The target is a Dabb family protein from Cyanobacteriota: MNVYSILLTGLTLGSFSVSLPVSREVQRRHANSSIVRHIVLVDLKPEVSQAEIDELVEVGLYQLQKIPGVLTLEFGETARDDRPVHIGDYDLAIYMEFENLADLDRYRSHPVHEDFVADYQHLWDGIRVLDFYGQSLDR

The starting binder is a 115-residue nanobody: QVQLQESGGGLVQAGGSLRLSCAASGSISDKPIWTWYRQAPGKQREWVATMLSDGHPLYASSVEGRFTLSRDNAKNTVYLQMNSLKPEDTAVYYCNLRQDGKRYWGQGTQVTVSS

Structure prediction before any mutation:
């Protein structure tokens, strides 16, 4: 969220984000050339066994990486949750990269993706999704 | 409604082979996913192998190279060929079929590998 919006004199008092002008400029640069990162945090039902998790991950890695437009696909688990700012209440994370938002949209509607969700969604209580553009000095 | 019947379990010496079968009665969709699990006494259930709807098999690392999935579509049956069996493979093996948002379980078949 916007962590810079309430500071009075020069944003030196803490972290916050400013709203419209900075957001527009950053988005314009990324829309021209930036890879889209797609993060899904999965909350599994308490009764889900390790066997079901292993299957979900192996099937997911095999099936979803084949979908056109997927540049990177990783499944992982929480690495740490020992700080107040950590989101630690998820069981699995799925990290993906796409060339652009259109490729992400095609991925989400692809029959292989739809079938994967239909086969496995009974295992989770919910998901939370982040989609963002990356900017780095080495790109 | 789909019902699953496993067969082919039994007692075998280490290094031996068994072939498990899981036959389905009822309507099988065009996108079935078949999975074998196993559970030894006092242990958590373990994923063994999955046959995806396109016919591609996936295996747990503990069995890869020793176990082979196959299927006979005319008989609505999947097979698990288990070679080079080890005492650690001793378990009840369960067949699972997933299709159209539903899961079906067999009753399990006992595999016992003696040293």
């Amino acid at each position: 969220m916007n962590v810079y919006s309430i500071l009075l004199t020069g944003l030196t008092l803490g972290s916050f984000s400013v709203s419209l002008p900075v957001s527009r400029e950053v988005q314009r640069r990324h829309a021209n050339s930036s890879i889209v990162r797609h993060i899904v945090l999965v909350d599994l039902k308490p009764e889900v066994s390790q066997a079901e998790i292993d299957e979900l991950v192996e099937v997911g890695l095999y099936q979803l990486q084949k979908i056109p437009g997927v540049l990177t696909l990783e499944f992982g688990e929480t690495a740490r949750d020992d700080r107040p700012v950590h989101i630690g209440d998820y069981d699995l994370a799925i990290y993906m990269e796409f060339e652009n938002l259109a490729d992400l949209d095609r991925y989400r509607s692809h029959p292989v993706h739809e079938d994967f969700v239909a086969d496995y969604q009974h295992l989770w209580d919910g998901i939370r999704v982040l989609d963002f553009y990356g900017q780095s000095l080495d790109r | 409604q789909v019902q699953l019947q496993e067969s082919g379990g039994g007692l075998v010496q280490a290094g031996g082979s068994l072939r498990l079968s899981c036959a389905a009665s009822g309507s099988i969709s065009d996108k079935p996913i078949w999975t074998w699990y196993r559970q030894a006494p006092g242990k958590q259930r373990e994923w063994v192998a999955t046959m995806l709807s396109d016919g591609h098999p996936l295996y747990a690392s503990s069995v890869e190279g020793r176990f082979t999935l196959s299927r006979d579509n005319a008989k609505n049956t999947v097979y698990l060929q288990m070679n080079s069996l080890k005492p650690e493979d001793t378990a009840v093996y369960y067949c699972n079929l997933r299709q159209d948002g539903k899961r079906y379980w067999g009753q399990g078949t006992q595999v016992t590998v003696s040293s």

The site is a helical surface formed by target residues between Gln50 and Gln63 and between Asp115 and His122. It mixes acidic side chains, including Glu55 and Asp119, with Val59, Tyr62 and Tyr120. Numbering runs sequentially along each chain and follows no antibody scheme. All structures and binding effects here are computed and would need testing at the bench. The starting design, our first reference, has no reliable docking position.

## Trial 1: Arg103

The first mutation is arginine 103 to alanine in the binder's CDR3; without a settled pose, the arginine has no assignable contacts. The variant outperforms the start in silico by a wide margin and becomes the reference. Ala103 makes no persistent contact, so the gain may come from removing a long side chain that obstructs docking.

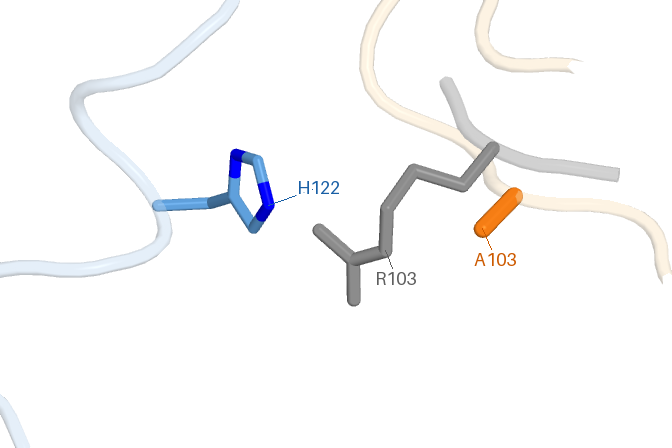
Arginine 103 to alanine near His122, with the old side chain gray, the new one orange and target residues blue. Here and below, any dashes link polar atoms that lie close in one sampled model; some don't hold up in repeat predictions, and the text doesn't count them.

## Trial 2: Leu52 and His56

In CDR2, leucine 52 goes to tyrosine and histidine 56 to tryptophan. The leucine rests against the target's Val59, Tyr62 and Gln63, while the histidine packs and hydrogen-bonds with Tyr62. The pair is predicted to diminish binding sharply and is dropped. The nanobody docks differently, with both rings against target Arg106 and Tyr52 hydrogen-bonded to its backbone. The original patch probably cannot accommodate this much bulk.

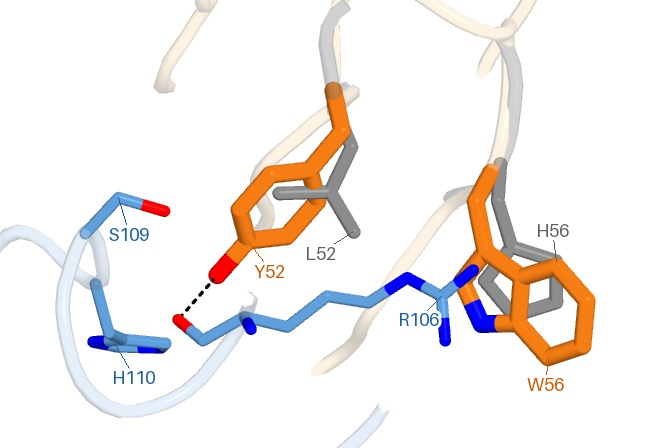
Leucine 52 to tyrosine and histidine 56 to tryptophan, superposed near target Arg106, Ser109 and His110.

## Trial 3: Asp30 and Ala103

Here aspartate 30 goes to serine in CDR1, and alanine 103 to proline. Neither old residue touches the target consistently. The variant outperforms the reference in silico and replaces it. The new residues make no lasting contacts either, so the explanation lies elsewhere. Shedding negative charge near an acidic target could help, as could stiffening CDR3.

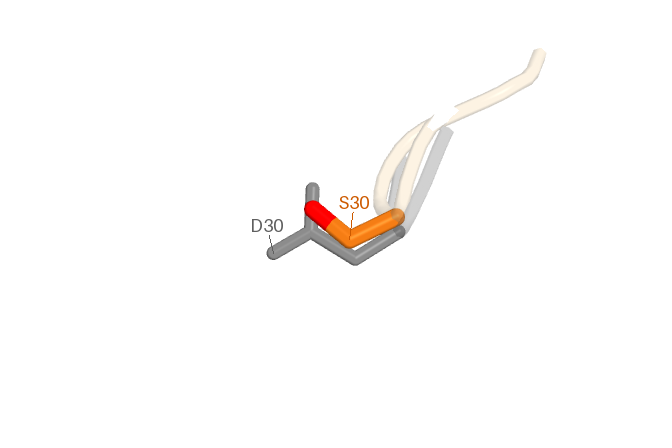
Aspartate 30 to serine, with no target residue close enough to draw.

## Trial 4: Lys31 and Ile33

Two CDR1 residues change: lysine 31 to arginine and isoleucine 33 to alanine. The lysine forms a salt bridge with target Asp115, and the isoleucine lies against Asp119. The combination is predicted to diminish binding, so the reference stays. Neither replacement keeps a stable contact, and the binder's Arg45 loses its salt bridge to Glu52. CDR1 seems to lose its hold, though either mutation could be responsible.

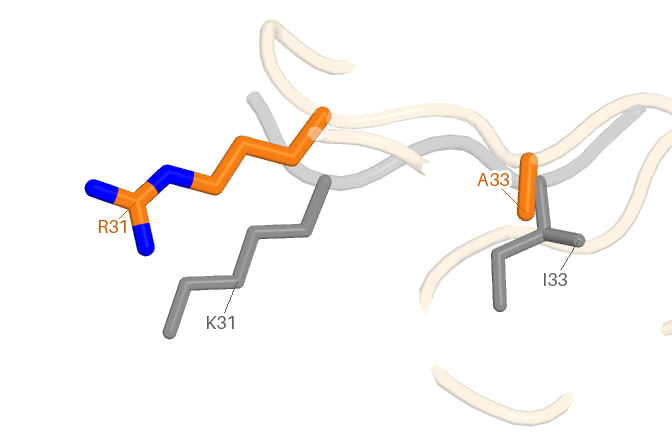
Lysine 31 to arginine and isoleucine 33 to alanine, superposed, with no target residue in range.

## Trial 5: Thr50 and Arg98

This trial pairs threonine 50 to arginine in CDR2 with arginine 98 to glutamine in CDR3. The threonine grazes the target's Glu55, Val59 and Tyr120; the arginine packs and hydrogen-bonds with His122. The variant underperforms badly in silico and is discarded. No convincing pose remains. Arg50 may crowd the interface, while Gln98 gives up a positive charge facing an acidic surface.

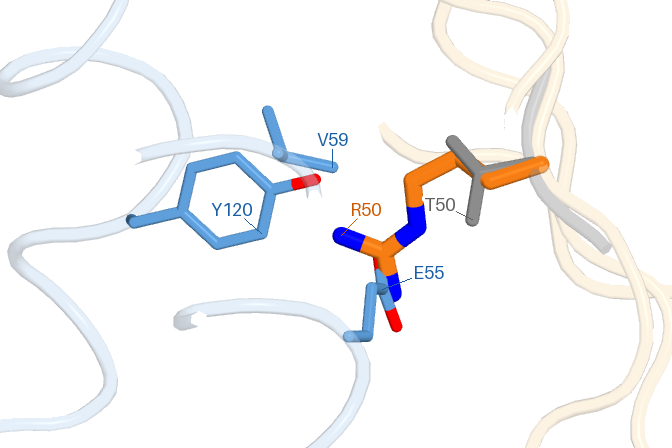
Threonine 50 to arginine, overlaid on the reference beside target Glu55, Val59 and Tyr120.

## Trial 6: Thr35 and Leu58

The mutations are threonine 35 to isoleucine in CDR1 and leucine 58 to lysine in CDR2. The threonine hydrogen-bonds to target Glu55, and the leucine covers Val59 and Tyr62. Predicted binding diminishes steeply, and neither mutation is kept. Docking becomes indeterminate, plausibly because isoleucine lacks the hydroxyl that serves Glu55 and lysine brings charge onto a hydrophobic patch.

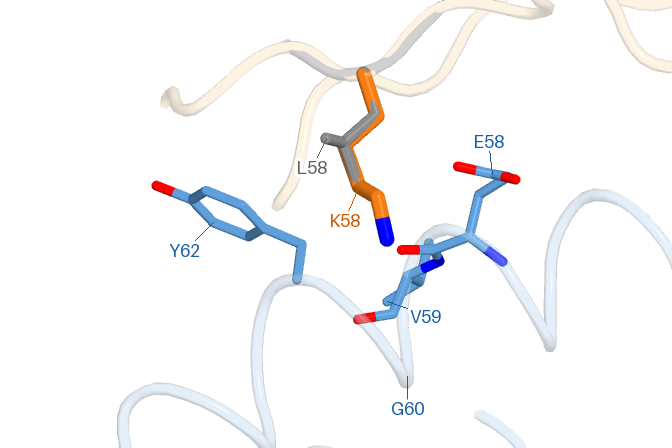
Leucine 58 to lysine, overlaid on the reference beside target Glu58, Val59, Gly60 and Tyr62.

## Trial 7: Lys31 and Arg98

Now lysine 31 goes to histidine and arginine 98 to lysine, changing the partners of target Asp115 and His122 respectively. Together they are predicted to boost binding, and this becomes the reference. His31 still lies against Asp115 and hydrogen-bonds to Asp119. Lys98 forms a salt bridge with Glu55 and packs against Tyr120 and His122.

Elsewhere, the binder's Tyr37 now meets Glu52, Thr50 meets Val59 and Pro103 meets His122, although Arg45 loses its bridge to Glu52. The slimmer lysine may let the surfaces sit closer, but the two mutations are not separated here.

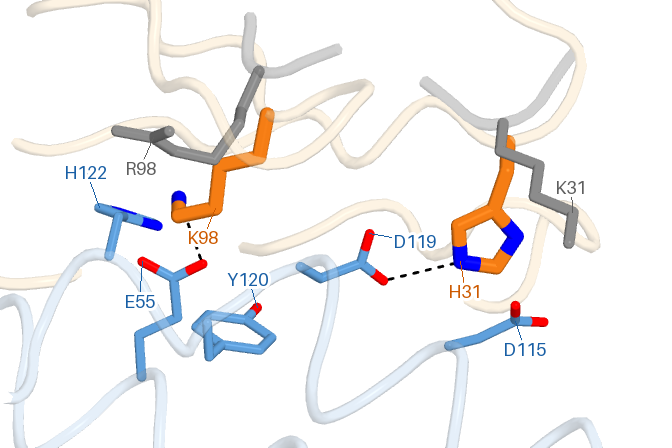
Arginine 98 to lysine and lysine 31 to histidine, with target Glu55, Asp115, Asp119, Tyr120 and His122.

## Trial 8: His56 and Gly101

Histidine 56 to tyrosine comes with glycine 101 to leucine in CDR3. The histidine hydrogen-bonds to target Tyr62, and the glycine only brushes Ala118 and His122. In silico the variant greatly underperforms the reference, which stands. It has no dependable pose. Both mutations add volume, and losing glycine may also restrict the loop's backbone.

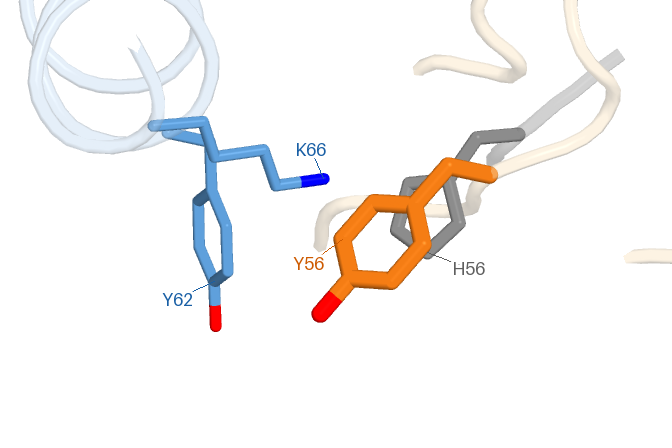
Histidine 56 to tyrosine, with target Tyr62 and Lys66.

## Trial 9: Leu52 and Leu58

Both CDR2 leucines on the target's Val59 and Tyr62 change: leucine 52 to tyrosine and leucine 58 to tryptophan. The variant underperforms in silico and is set aside. The binder relocates, with Tyr52 again on target Arg106 and Trp58 spread over Ile67 to Gly69, Asp103, Arg106, Tyr107 and His110. Both relocated designs carry Tyr52, suggesting that it fits the original patch poorly.

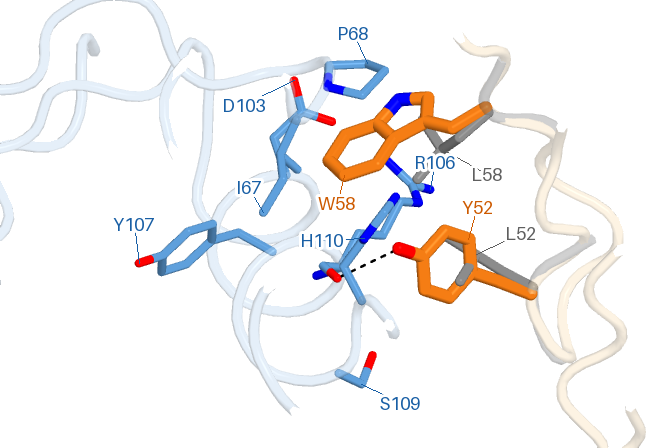
Leucine 58 to tryptophan and leucine 52 to tyrosine, superposed near target residues including Ile67, Arg106, Tyr107 and His110.

## Trial 10: Leu52 and Gly101

Leucine 52 to lysine is combined with glycine 101 to glutamine. The leucine contacts the target's Val59, Tyr62 and Gln63, while the glycine skims Ala118 and His122. These mutations are predicted to diminish binding greatly and are not retained. Lys52 keeps Tyr62 and Gln63 but loses Val59; Gln101 touches Ala118 and hydrogen-bonds to Gln121. That new bond apparently cannot repay the lost hydrophobic packing or any strain in the loop.

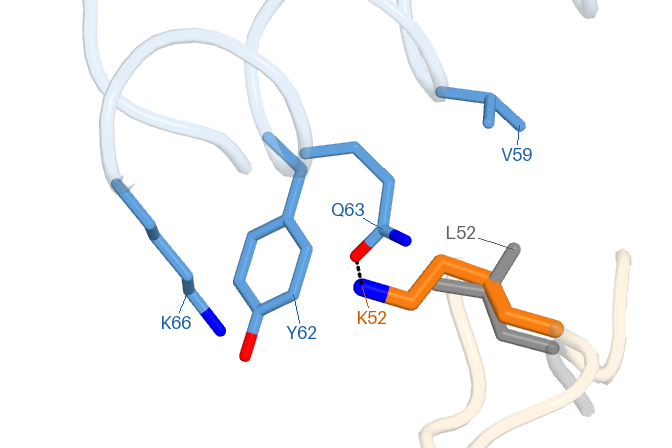
Leucine 52 to lysine, with target Val59, Tyr62, Gln63 and Lys66.

## Trial 11: His56 and Pro103

Next come histidine 56 to phenylalanine and proline 103 to alanine. The old residues engage target Tyr62 and His122 respectively. This design underperforms in silico, leaving the reference in place. Phe56 still packs against Tyr62 but cannot hydrogen-bond to it, and Ala103 scarcely reaches His122. Either loss could account for the decline.

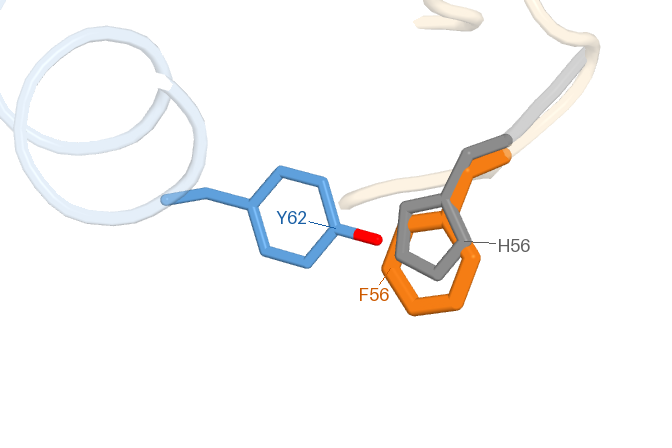
Histidine 56 to phenylalanine, with target Tyr62.

## Trial 12: His31 and Asp100

The mutations are histidine 31 to lysine and, in CDR3, aspartate 100 to glycine. The histidine touches target Asp115 and Asp119; the aspartate has no regular partner. Predicted binding is essentially unchanged, and the reference is retained. Lys31 trades the Asp119 hydrogen bond for the Asp115 salt bridge, and Gly100 stays clear of the target. This suggests that Lys98 drove the gain in trial 7, unless Gly100 masks a loss here.

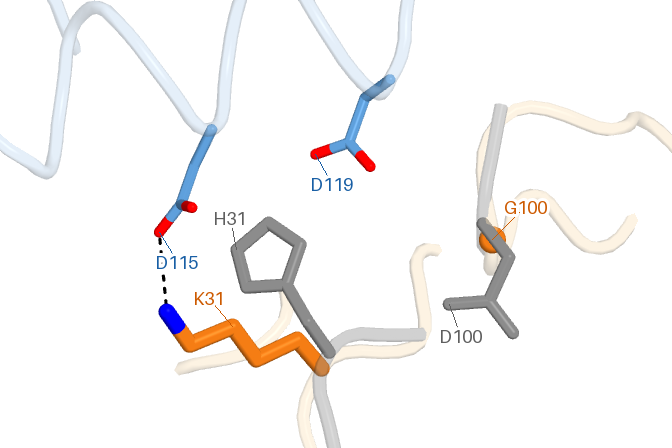
Histidine 31 to lysine and aspartate 100 to glycine, with target Asp115 and Asp119.

## Trial 13: Leu58

Leucine 58 to valine, on its own, shortens a side chain that lies across target Val59 and Tyr62. It is predicted to diminish binding severely and is rejected. The binder no longer settles into a clear pose. Hydrophobicity alone seems insufficient: valine branches nearer the backbone and probably cannot reach both partners.

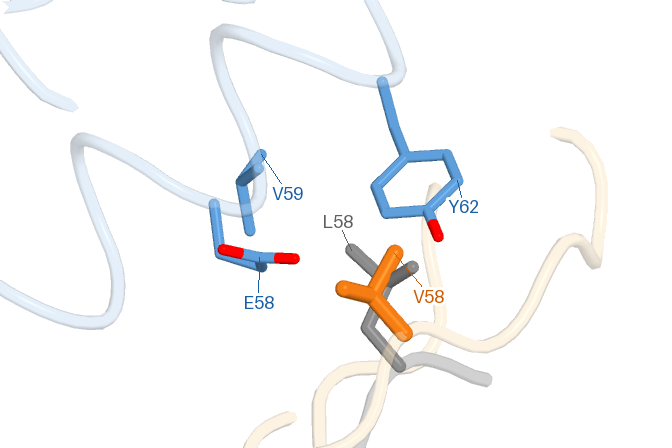
Leucine 58 to valine, with target Glu58, Val59 and Tyr62.

## Trial 14: Leu58

The same residue on Val59 and Tyr62 changes again, leucine 58 to glutamine. This variant underperforms heavily in silico, so leucine stays. Again no trustworthy pose emerges. Glutamine has the reach but ends in a polar amide; taken with valine, this suggests the patch needs both leucine's shape and its nonpolar surface.

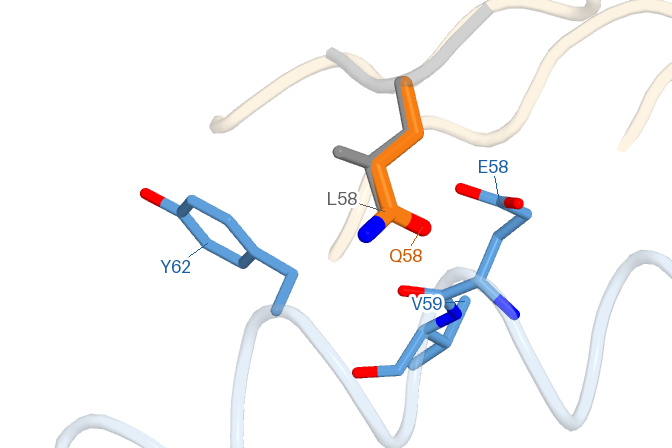
Leucine 58 to glutamine, overlaid on the reference beside target Glu58, Val59 and Tyr62.

## Trial 15: Thr50

Threonine 50 to valine swaps a hydroxyl for a methyl group beside target Val59. The variant performs on a par with the reference in silico and is not adopted. Val50 makes the same contact, so a small branched shape appears to matter more than the hydroxyl.

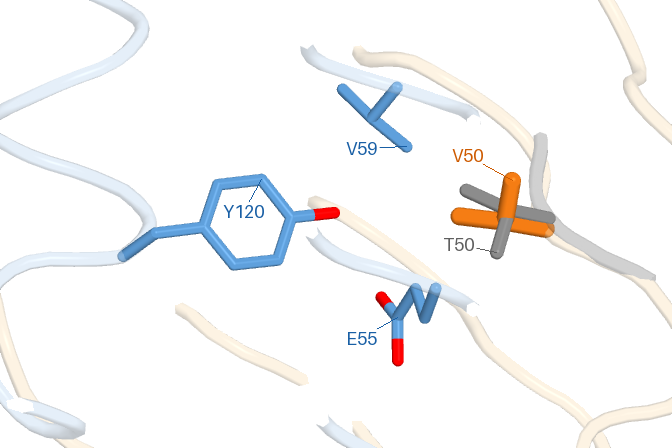
Threonine 50 to valine, with target Glu55, Val59 and Tyr120.

## The final design and what the target wants

The best design, from trial 7, carries Ser30, His31, Lys98 and Pro103. It far outperforms the start in silico and has a confidently predicted interface.

Its sequence is: QVQLQESGGGLVQAGGSLRLSCAASGSISSHPIWTWYRQAPGKQREWVATMLSDGHPLYASSVEGRFTLSRDNAKNTVYLQMNSLKPEDTAVYYCNLKQDGKPYWGQGTQVTVSS

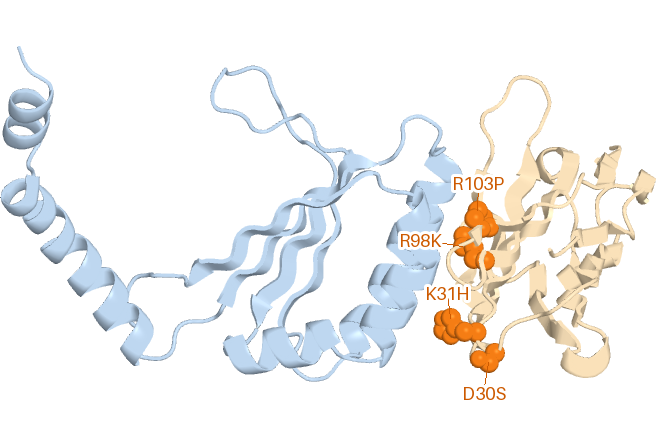
The final complex, target pale blue and binder pale orange, with side chains that differ from the start as orange spheres.

The predictions favor binder leucines at 52 and 58 over the target's Val59 and Tyr62, with His56 hydrogen-bonding to Tyr62 and a small threonine or valine at 50. The evidence is firmest for Leu58, where single mutations isolate the effect. Target Glu55 is served by polar partners: the binder's Thr35, Tyr37 and Lys98. Framework residues Arg45 and Trp47 add packing around target Ala51. Toward Asp115 and Asp119, histidine or lysine suits binder position 31, alongside Ile33, while compact Pro103 fits against His122.

The predictions disfavor arginine at 103 and a shorter or polar residue at 58. Judging from paired mutations, they also argue against larger aromatics in CDR2, charge on the hydrophobic patch and bulk in place of Gly101.